Arginine poses a double problem for a binder: its charged tip calls for a polar partner, while its hydrocarbon stem and flat faces can pack against nonpolar groups. This site, on a restriction endonuclease type IV Mrr domain-containing protein from Halobacteriales, mixes several arginines with aromatic and methionine side chains.

Target sequence: MSQDIEYDDFEQHVRETLAKDTGYTCTKQFEVGKSGNRWKVDCVLLDENGLRKGYVEVKETSRSSNQSTYINHMRRAYAEMGDFRDMDVPKAVVVAEKWDFGRMDWEAMMDSIDCMLVDIDEIDRFVTKLDS

Starting minibinder, 88 residues: SAAAAAARLLRKSDNGSFDERLDNAFELLDIYEAVDDDDDDIKTLIRSTIKVIFKPYGSKSDLLMNYLDFLDDNDDDDDDDDDDDDDQ

This is the structural model for those sequences.
Amino acid sequence: MSQDIEYDDFEQHVRETLAKDTGYTCTKQFEVGKSGNRWKVDCVLLDENGLRKGYVEVKETSRSSNQSTYINHMRRAYAEMGDFRDMDVPKAVVVAEKWDFGRMDWEAMMDSIDCMLVDIDEIDRFVTKLDS
Amino acid sequence: SAAAAAARLLRKSDNGSFDERLDNAFELLDIYEAVDDDDDDIKTLIRSTIKVIFKPYGSKSDLLMNYLDFLDDNDDDDDDDDDDDDDQ
């Protein structure tokens, strides 16, 4: 029996998937947002010249996550990605599984700051956006 | 009460780090979501408290105001397509 990547290191799996699918470097590093705050972004996509091609935040929201944990993950991702909303850099939040906790349309809320909310099976939608 | 909680969270945020202010603001979002939709005074107080909490960090409060605006817009408004004249 082999273990699902979701169980071992979801964040690293997402970084590797993005790097493979885009051809960019995907590194976890600090970026300064519009507020002046330094955010440790889970995946900064960089081309061969170091140009930022995407900012991705990864939240492992498995079925075992309770509602409060999911809501806090979404709020924190929103606060982070919103700090980059005026930059011409595509943004996404990748979750293990999407939930509708908190009477909030989280996908629509993230869209209001030009950020895609996708699960692991939808990463190709973000990759397609990067290519356009 | 909501007012007492807001005052406490404001005090907790004084000289706090960005992350501490964000965590305290998240508690205020929980309170806002629980407040009666008609209690405009408490909702206004919470919005004002968040603005003070983030005053040292520029306009970060604008994101949280947008969050609260989104909550208010999503609250209990179903499409109003149910205008039916059942035949009598």
């Amino acid at each position: 029996m082999s273990q699902d990547i979701e169980y071992d290191d979801f964040e690293q799996h997402v970084r590797e998937t993005l790097a493979k699918d885009t051809g960019y470097t995907c590194t976890k590093q600090f970026e300064v947002g519009k507020s002046g705050n330094r955010w440790k972004v889970d995946c900064v996509l960089l081309d061969e010249n170091g140009l930022r091609k995407g900012y991705v935040e990864v939240k492992e929201t498995s079925r075992s996550s309770n509602q409060s944990t999911y809501i806090n993950h979404m709020r924190r991702a929103y606060a982070e990605m919103g700090d980059f909303r005026d930059m011409d850099v595509p943004k996404a939040v990748v979750v293990a599984e999407k939930w509708d906790f908190g009477r909030m349309d989280w996908e629509a809320m993230m869209d209001s700051i030009d950020c895609m909310l996708v699960d692991i099976d939808e990463i190709d939608r973000f990759v397609t956006k990067l290519d356009s | 009460s909501a007012a007492a909680a807001a005052a406490r969270l404001l005090r907790k945020s004084d000289n706090g780090s960005f992350d501490e202010r964000l965590d305290n603001a998240f508690e205020l979002l929980d309170i806002y979501e629980a407040v009666d939709d008609d209690d405009d005074d408490i909702k206004t107080l919470i919005r004002s408290t968040i603005k003070v909490i983030f005053k040292p960090y520029g306009s970060k409060s604008d994101l949280l105001m947008n969050y609260l605006d989104f909550l208010d817009d999503n609250d209990d408004d179903d499409d109003d397509d149910d205008d039916d004249d059942d035949d009598q």

All structures and binding outcomes here are computed, and none comes from an experiment.

At the start, binder helix 2 surrounds target R75 and R76 with acidic and hydrophobic residues, while helix 4 lies against target Y78, G82, M104 and M109. Each step makes replacements in the working design, the best binder so far, and is judged against it.

## Step 1: L29E

Under L29E, predicted binding to the target is far worse. Binder L29, on helix 2, rests against target R75. Glutamate might seem a natural partner for arginine, but the variant cannot be placed reliably on the target, so there are no new contacts to interpret. Leucine stays.

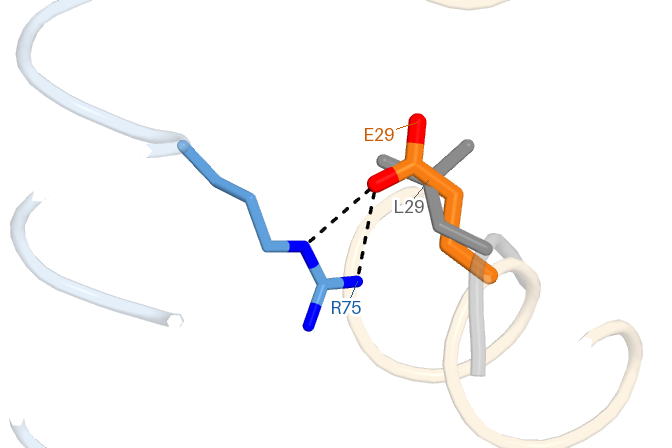
L29E beside target R75, with the old side chain in gray, the new one in orange and the target in blue. In every panel, a dashed line is a polar contact in that particular model; the text follows the consensus of the predictions, so the two can differ.

## Step 2: E33D

Scoring E33D suggests poorer predicted binding. Binder E33, on helix 2, forms a salt bridge with target R75, whereas D33 only grazes target R103. Aspartate keeps the charge but is one methylene shorter, probably too short to reach R75. Glutamate is retained.

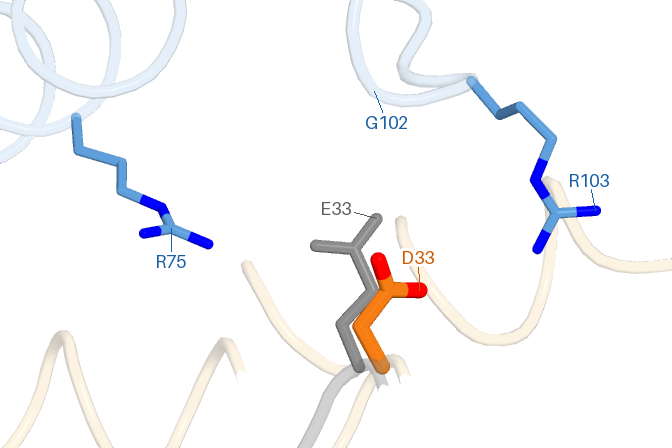
E33D with target R75, G102 and R103.

## Step 3: K60Q

For K60Q, predicted affinity is much higher. On binder helix 4, glutamine preserves lysine's hydrogen bond to the backbone of target A79 and gives up the salt bridge with target D83. Elsewhere, backbone hydrogen bonds appear from binder E33 to target R103 and from binder S59 to target R85. A neutral side chain may let the binder settle better on this arginine-rich surface. K60Q enters the working design.

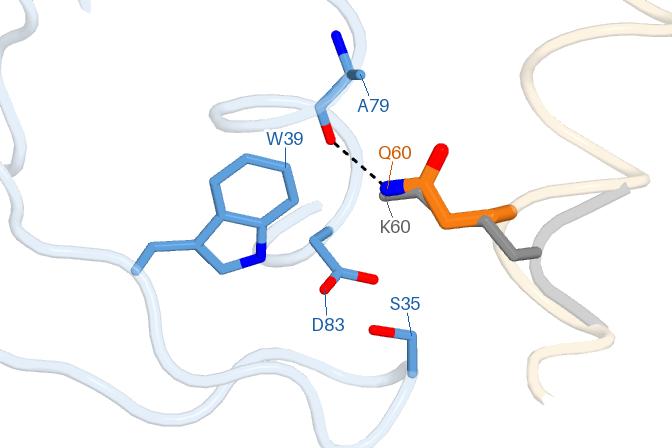
K60Q with target S35, W39, A79 and D83.

## Step 4: L29D

Under L29D, modelled binding is worse. Aspartate trades leucine's packing against target R75 for a salt bridge, and binder N74 gains contact with target R103. However, binder F26 loses its backbone hydrogen bond to R75, and binder Y67 leaves target Y78. Together with L29E, this suggests that position 29 serves better as nonpolar cover for an arginine that already has acidic partners. The replacement is dropped.

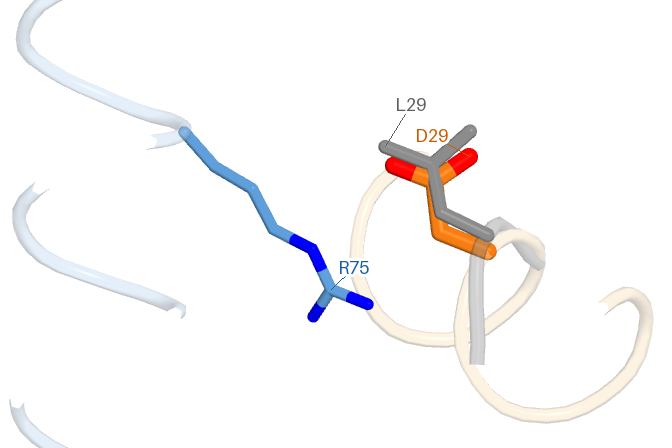
L29D beside target R75.

## Step 5: L63Y

Scoring L63Y points to much poorer predicted binding. Binder L63, on helix 4, nestles against target Y78, G82 and R85. Tyrosine keeps these contacts, reaches target A79 and D83, and hydrogen bonds to the A79 backbone. Other contacts rearrange: some form, but both backbone bonds gained with K60Q disappear. The larger ring may displace its neighbors, so leucine remains.

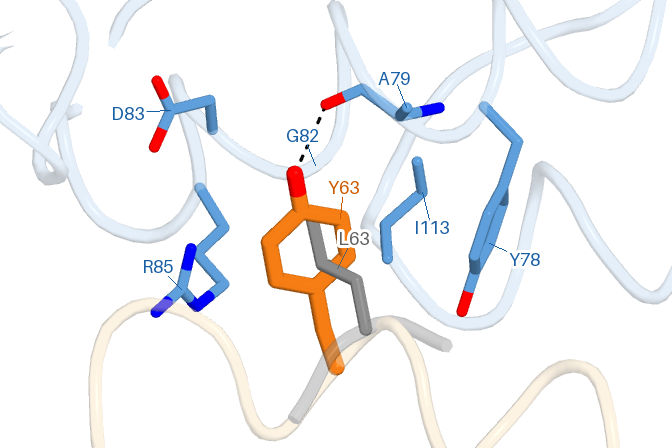
L63Y with target Y78, A79, G82, D83 and R85.

## Step 6: N66W

For N66W, computed binding holds about steady. Binder N66, on helix 4, hydrogen bonds to target Y78 and S112, while tryptophan instead leans on target R85. The new packing may roughly repay the lost polar contacts. The working design keeps asparagine.

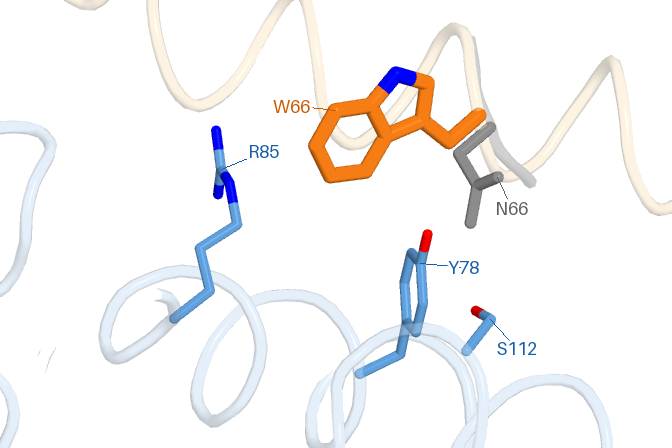
N66W with target Y78, R85 and S112.

## Step 7: F26I+L29A

Under F26I+L29A, binding is predicted to be far worse. Binder F26, on helix 2, covers target R75 and R76 and makes a backbone hydrogen bond to R75. Isoleucine touches only R76, A29 hardly reaches R75, and binder D19 loses its salt bridge with R76. Uncovering R75 is a plausible cause, though the effects of the two replacements cannot be separated. Neither is kept.

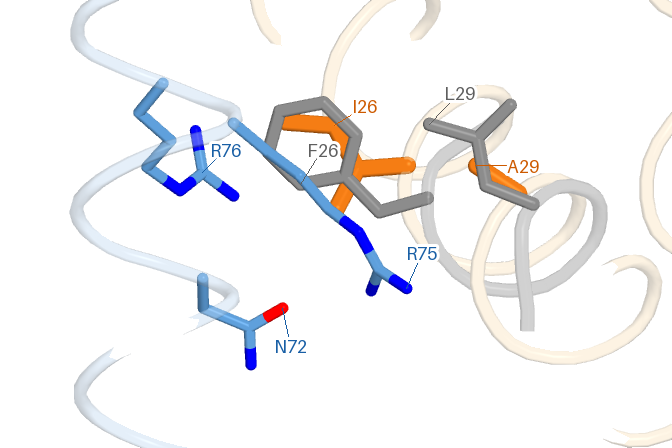
F26I+L29A with target N72, R75 and R76.

## Step 8: L22M+F26S

Scoring L22M+F26S suggests weaker modelled binding. On binder helix 2, methionine meets target R76 and A79 just as leucine does. Serine, however, retains only a faint contact with target R75. The missing ring is the likelier cause, although this pair does not isolate it, and a new hydrogen bond from binder Q60 to target D83 does not make up the difference. Both replacements are discarded.

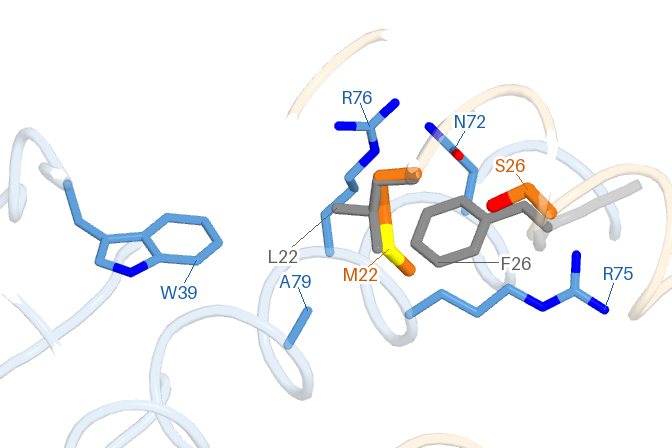
L22M+F26S with target R75, R76 and A79.

## Step 9: L63W

For L63W, expected affinity is much lower. Tryptophan contacts the same target residues as leucine, namely Y78, G82 and R85, but the backbone hydrogen bonds from binder F26 to target R75 and from binder S59 to R85 break. As with tyrosine, a bulky ring here seems to disturb the wider fit. Leucine stays.

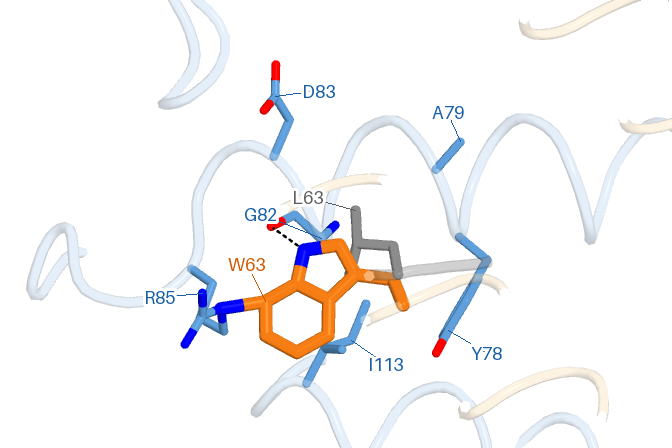
L63W with target Y78, G82 and R85.

## Step 10: Q60K+L63S

Under Q60K+L63S, computed binding is far worse. The restored lysine lies against target S35 instead of bonding to the target's A79 backbone. Serine keeps contact with target G82 but loses Y78 and R85. A new salt bridge from binder D62 to target K34 does not rescue the design. Reversing a favorable replacement and stripping away packing may both contribute, and neither is carried forward.

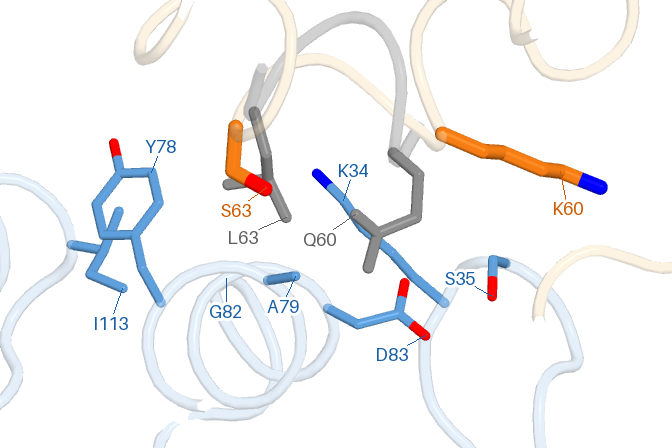
Q60K+L63S with target K34, S35, Y78, A79 and G82.

## Step 11: L63V

Scoring L63V suggests essentially unchanged predicted binding. Valine still sits against target Y78 and G82, although it loses leucine's contact with target R85 and the backbone hydrogen bond to Y78. A compact aliphatic group thus appears sufficient here. With no clear gain, the working design retains leucine.

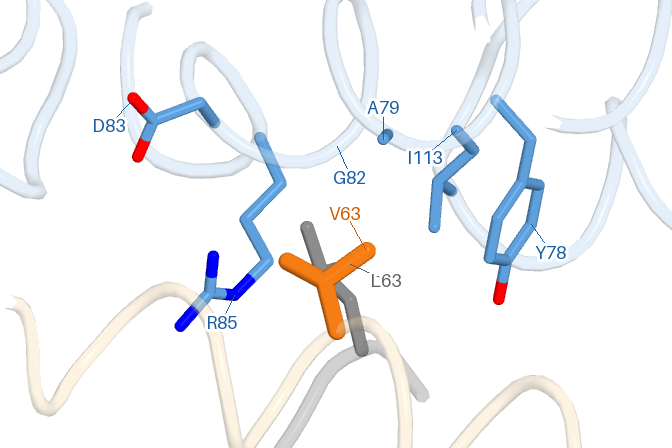
L63V with target Y78, G82 and R85.

## Step 12: F26Q+E33Y

For F26Q+E33Y, predicted affinity is much lower. Binder Q26 touches target R76 but no longer R75, and Y33 exchanges the R75 salt bridge and its contacts with target R103 for packing against target I71. The binder shifts, also losing the salt bridge from its D19 to R76. Both replacements withdraw contacts from R75, so either or both could be responsible. The pair is set aside.

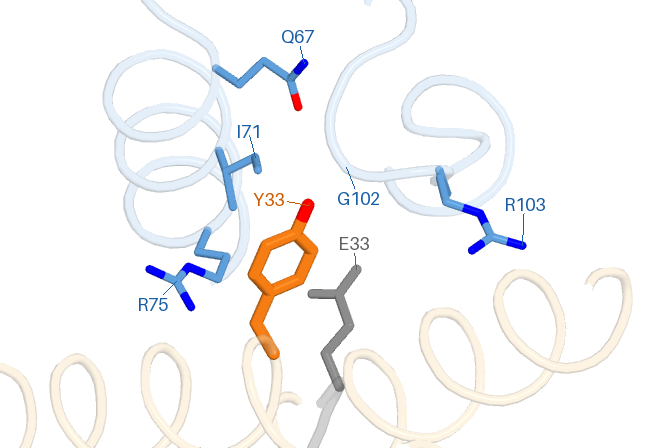
E33Y with target I71, R75 and R103.

## Step 13: F26H

Under F26H, modelled binding is largely unaffected. Histidine reproduces phenylalanine's packing against target R75 and R76 and preserves the backbone hydrogen bond to R75. A flat ring may be what matters, since isoleucine, serine and glutamine all lose these R75 contacts, though each is tested alongside another replacement. Phenylalanine remains.

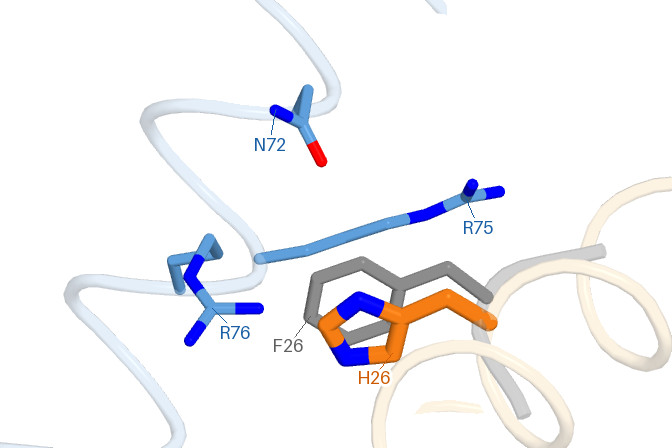
F26H with target N72, R75 and R76.

## Step 14: F18W

Scoring F18W indicates much poorer predicted binding. At this position on binder helix 2, both rings lie against target N37 and W39. Further along, binder F26 loses its backbone hydrogen bond to target R75. The larger indole may nudge the helix, but the contacts do not explain so large a penalty. F18 is kept.

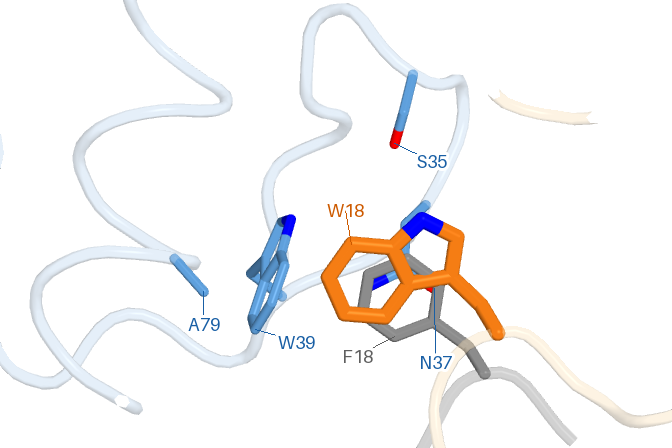
F18W with target S35, N37, W39 and A79.

## Step 15: L29F+G58P

For L29F+G58P, computed affinity is higher. Binder F29 rests on target R75 as leucine does, and position 58, on binder helix 4, has no lasting target contact before or after. Binder E33 loses its backbone hydrogen bond to target R103, so the contacts offer no clear explanation. The ring may cover arginine better, or proline may stiffen the backbone, but neither can be credited alone. Both join the working design.

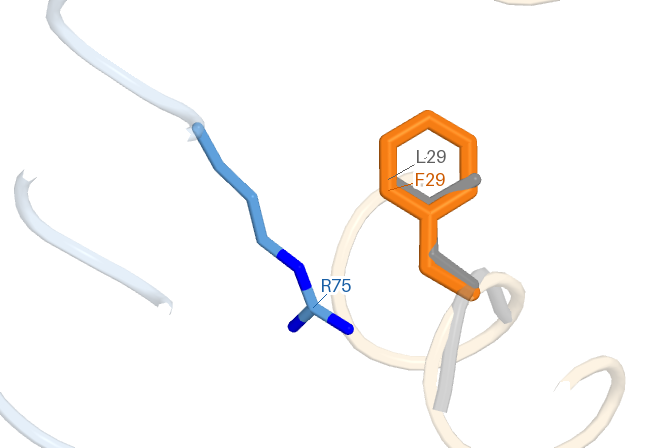
L29F beside target R75.

## Step 16: A5R+L71A

Under A5R+L71A, predicted binding is about the same. Position 5, on binder helix 1, makes no sustained target contact with either side chain. On helix 4, alanine gives up most of L71's contact with target M104, which suggests that this packing contributes little, unless A5R offsets its loss. Neither replacement is adopted.

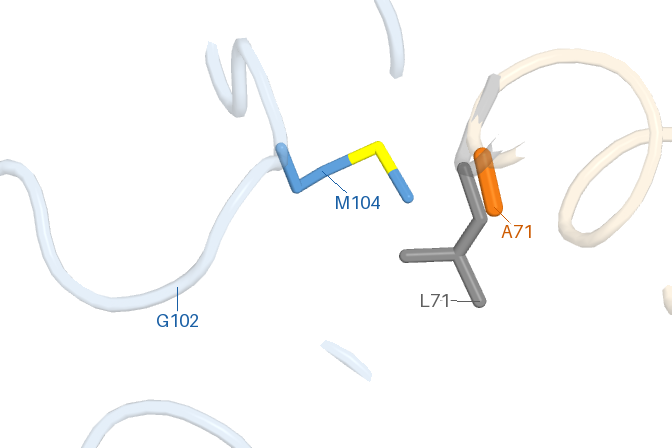
L71A with target G102 and M104.

## Step 17: D62E

Scoring D62E suggests little change in expected binding. Binder D62, on helix 4, only brushes target R85, and the longer glutamate finds no consistent partner. The position appears peripheral, and aspartate stays.

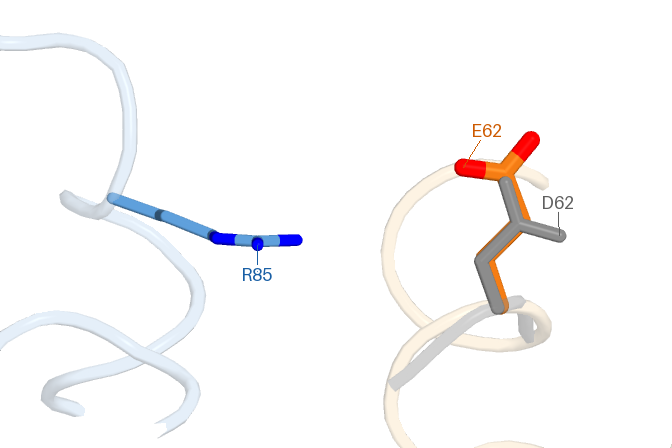
D62E beside target R85.

## The resulting design

The best design overall carries L29F+G58P+K60Q. It is predicted to bind far better than the starting binder, and its interface is modelled with confidence.

Final sequence: SAAAAAARLLRKSDNGSFDERLDNAFELFDIYEAVDDDDDDIKTLIRSTIKVIFKPYPSQSDLLMNYLDFLDDNDDDDDDDDDDDDDQ

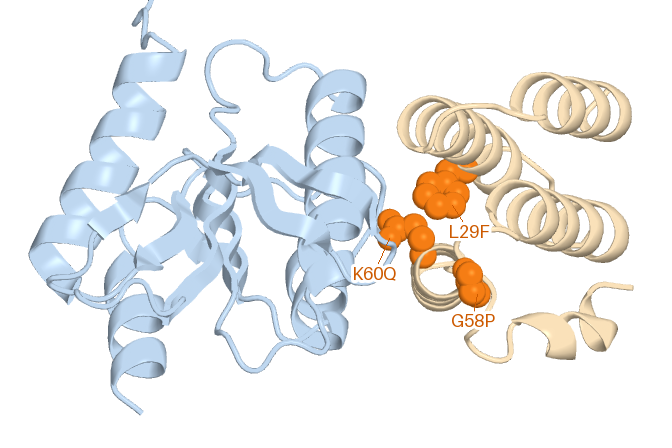
The final complex, with the target in pale blue, the binder in pale orange and the side chains changed by L29F+G58P+K60Q as orange spheres.

On binder helix 2, the predictions favor giving target R75 and R76 both charge and cover. Binder D19 and D23 pair with R76, while D30 and E33 pair with R75, with glutamate's reach preferred at 33. Cover comes from a flat ring at 26, either phenylalanine or histidine, and a hydrophobic residue at 29. Binder F18 and L22 extend the packing to target W39.

On helix 4, the predictions favor glutamine over lysine at 60 and a compact aliphatic residue, leucine or valine, at 63. Proline at 58 is supported only in combination with F29. Binder Y67 and F70 cover the patch around target M104 and M109, although no step tests them, and positions 62, 66 and 71 tolerate the replacements tried.

The predictions argue against acids at binder position 29, tryptophan at 18, large aromatics at 63, and combinations that remove the ring at 26. An added salt bridge or a larger side chain is best judged by how the whole modelled interface responds, especially around target R75.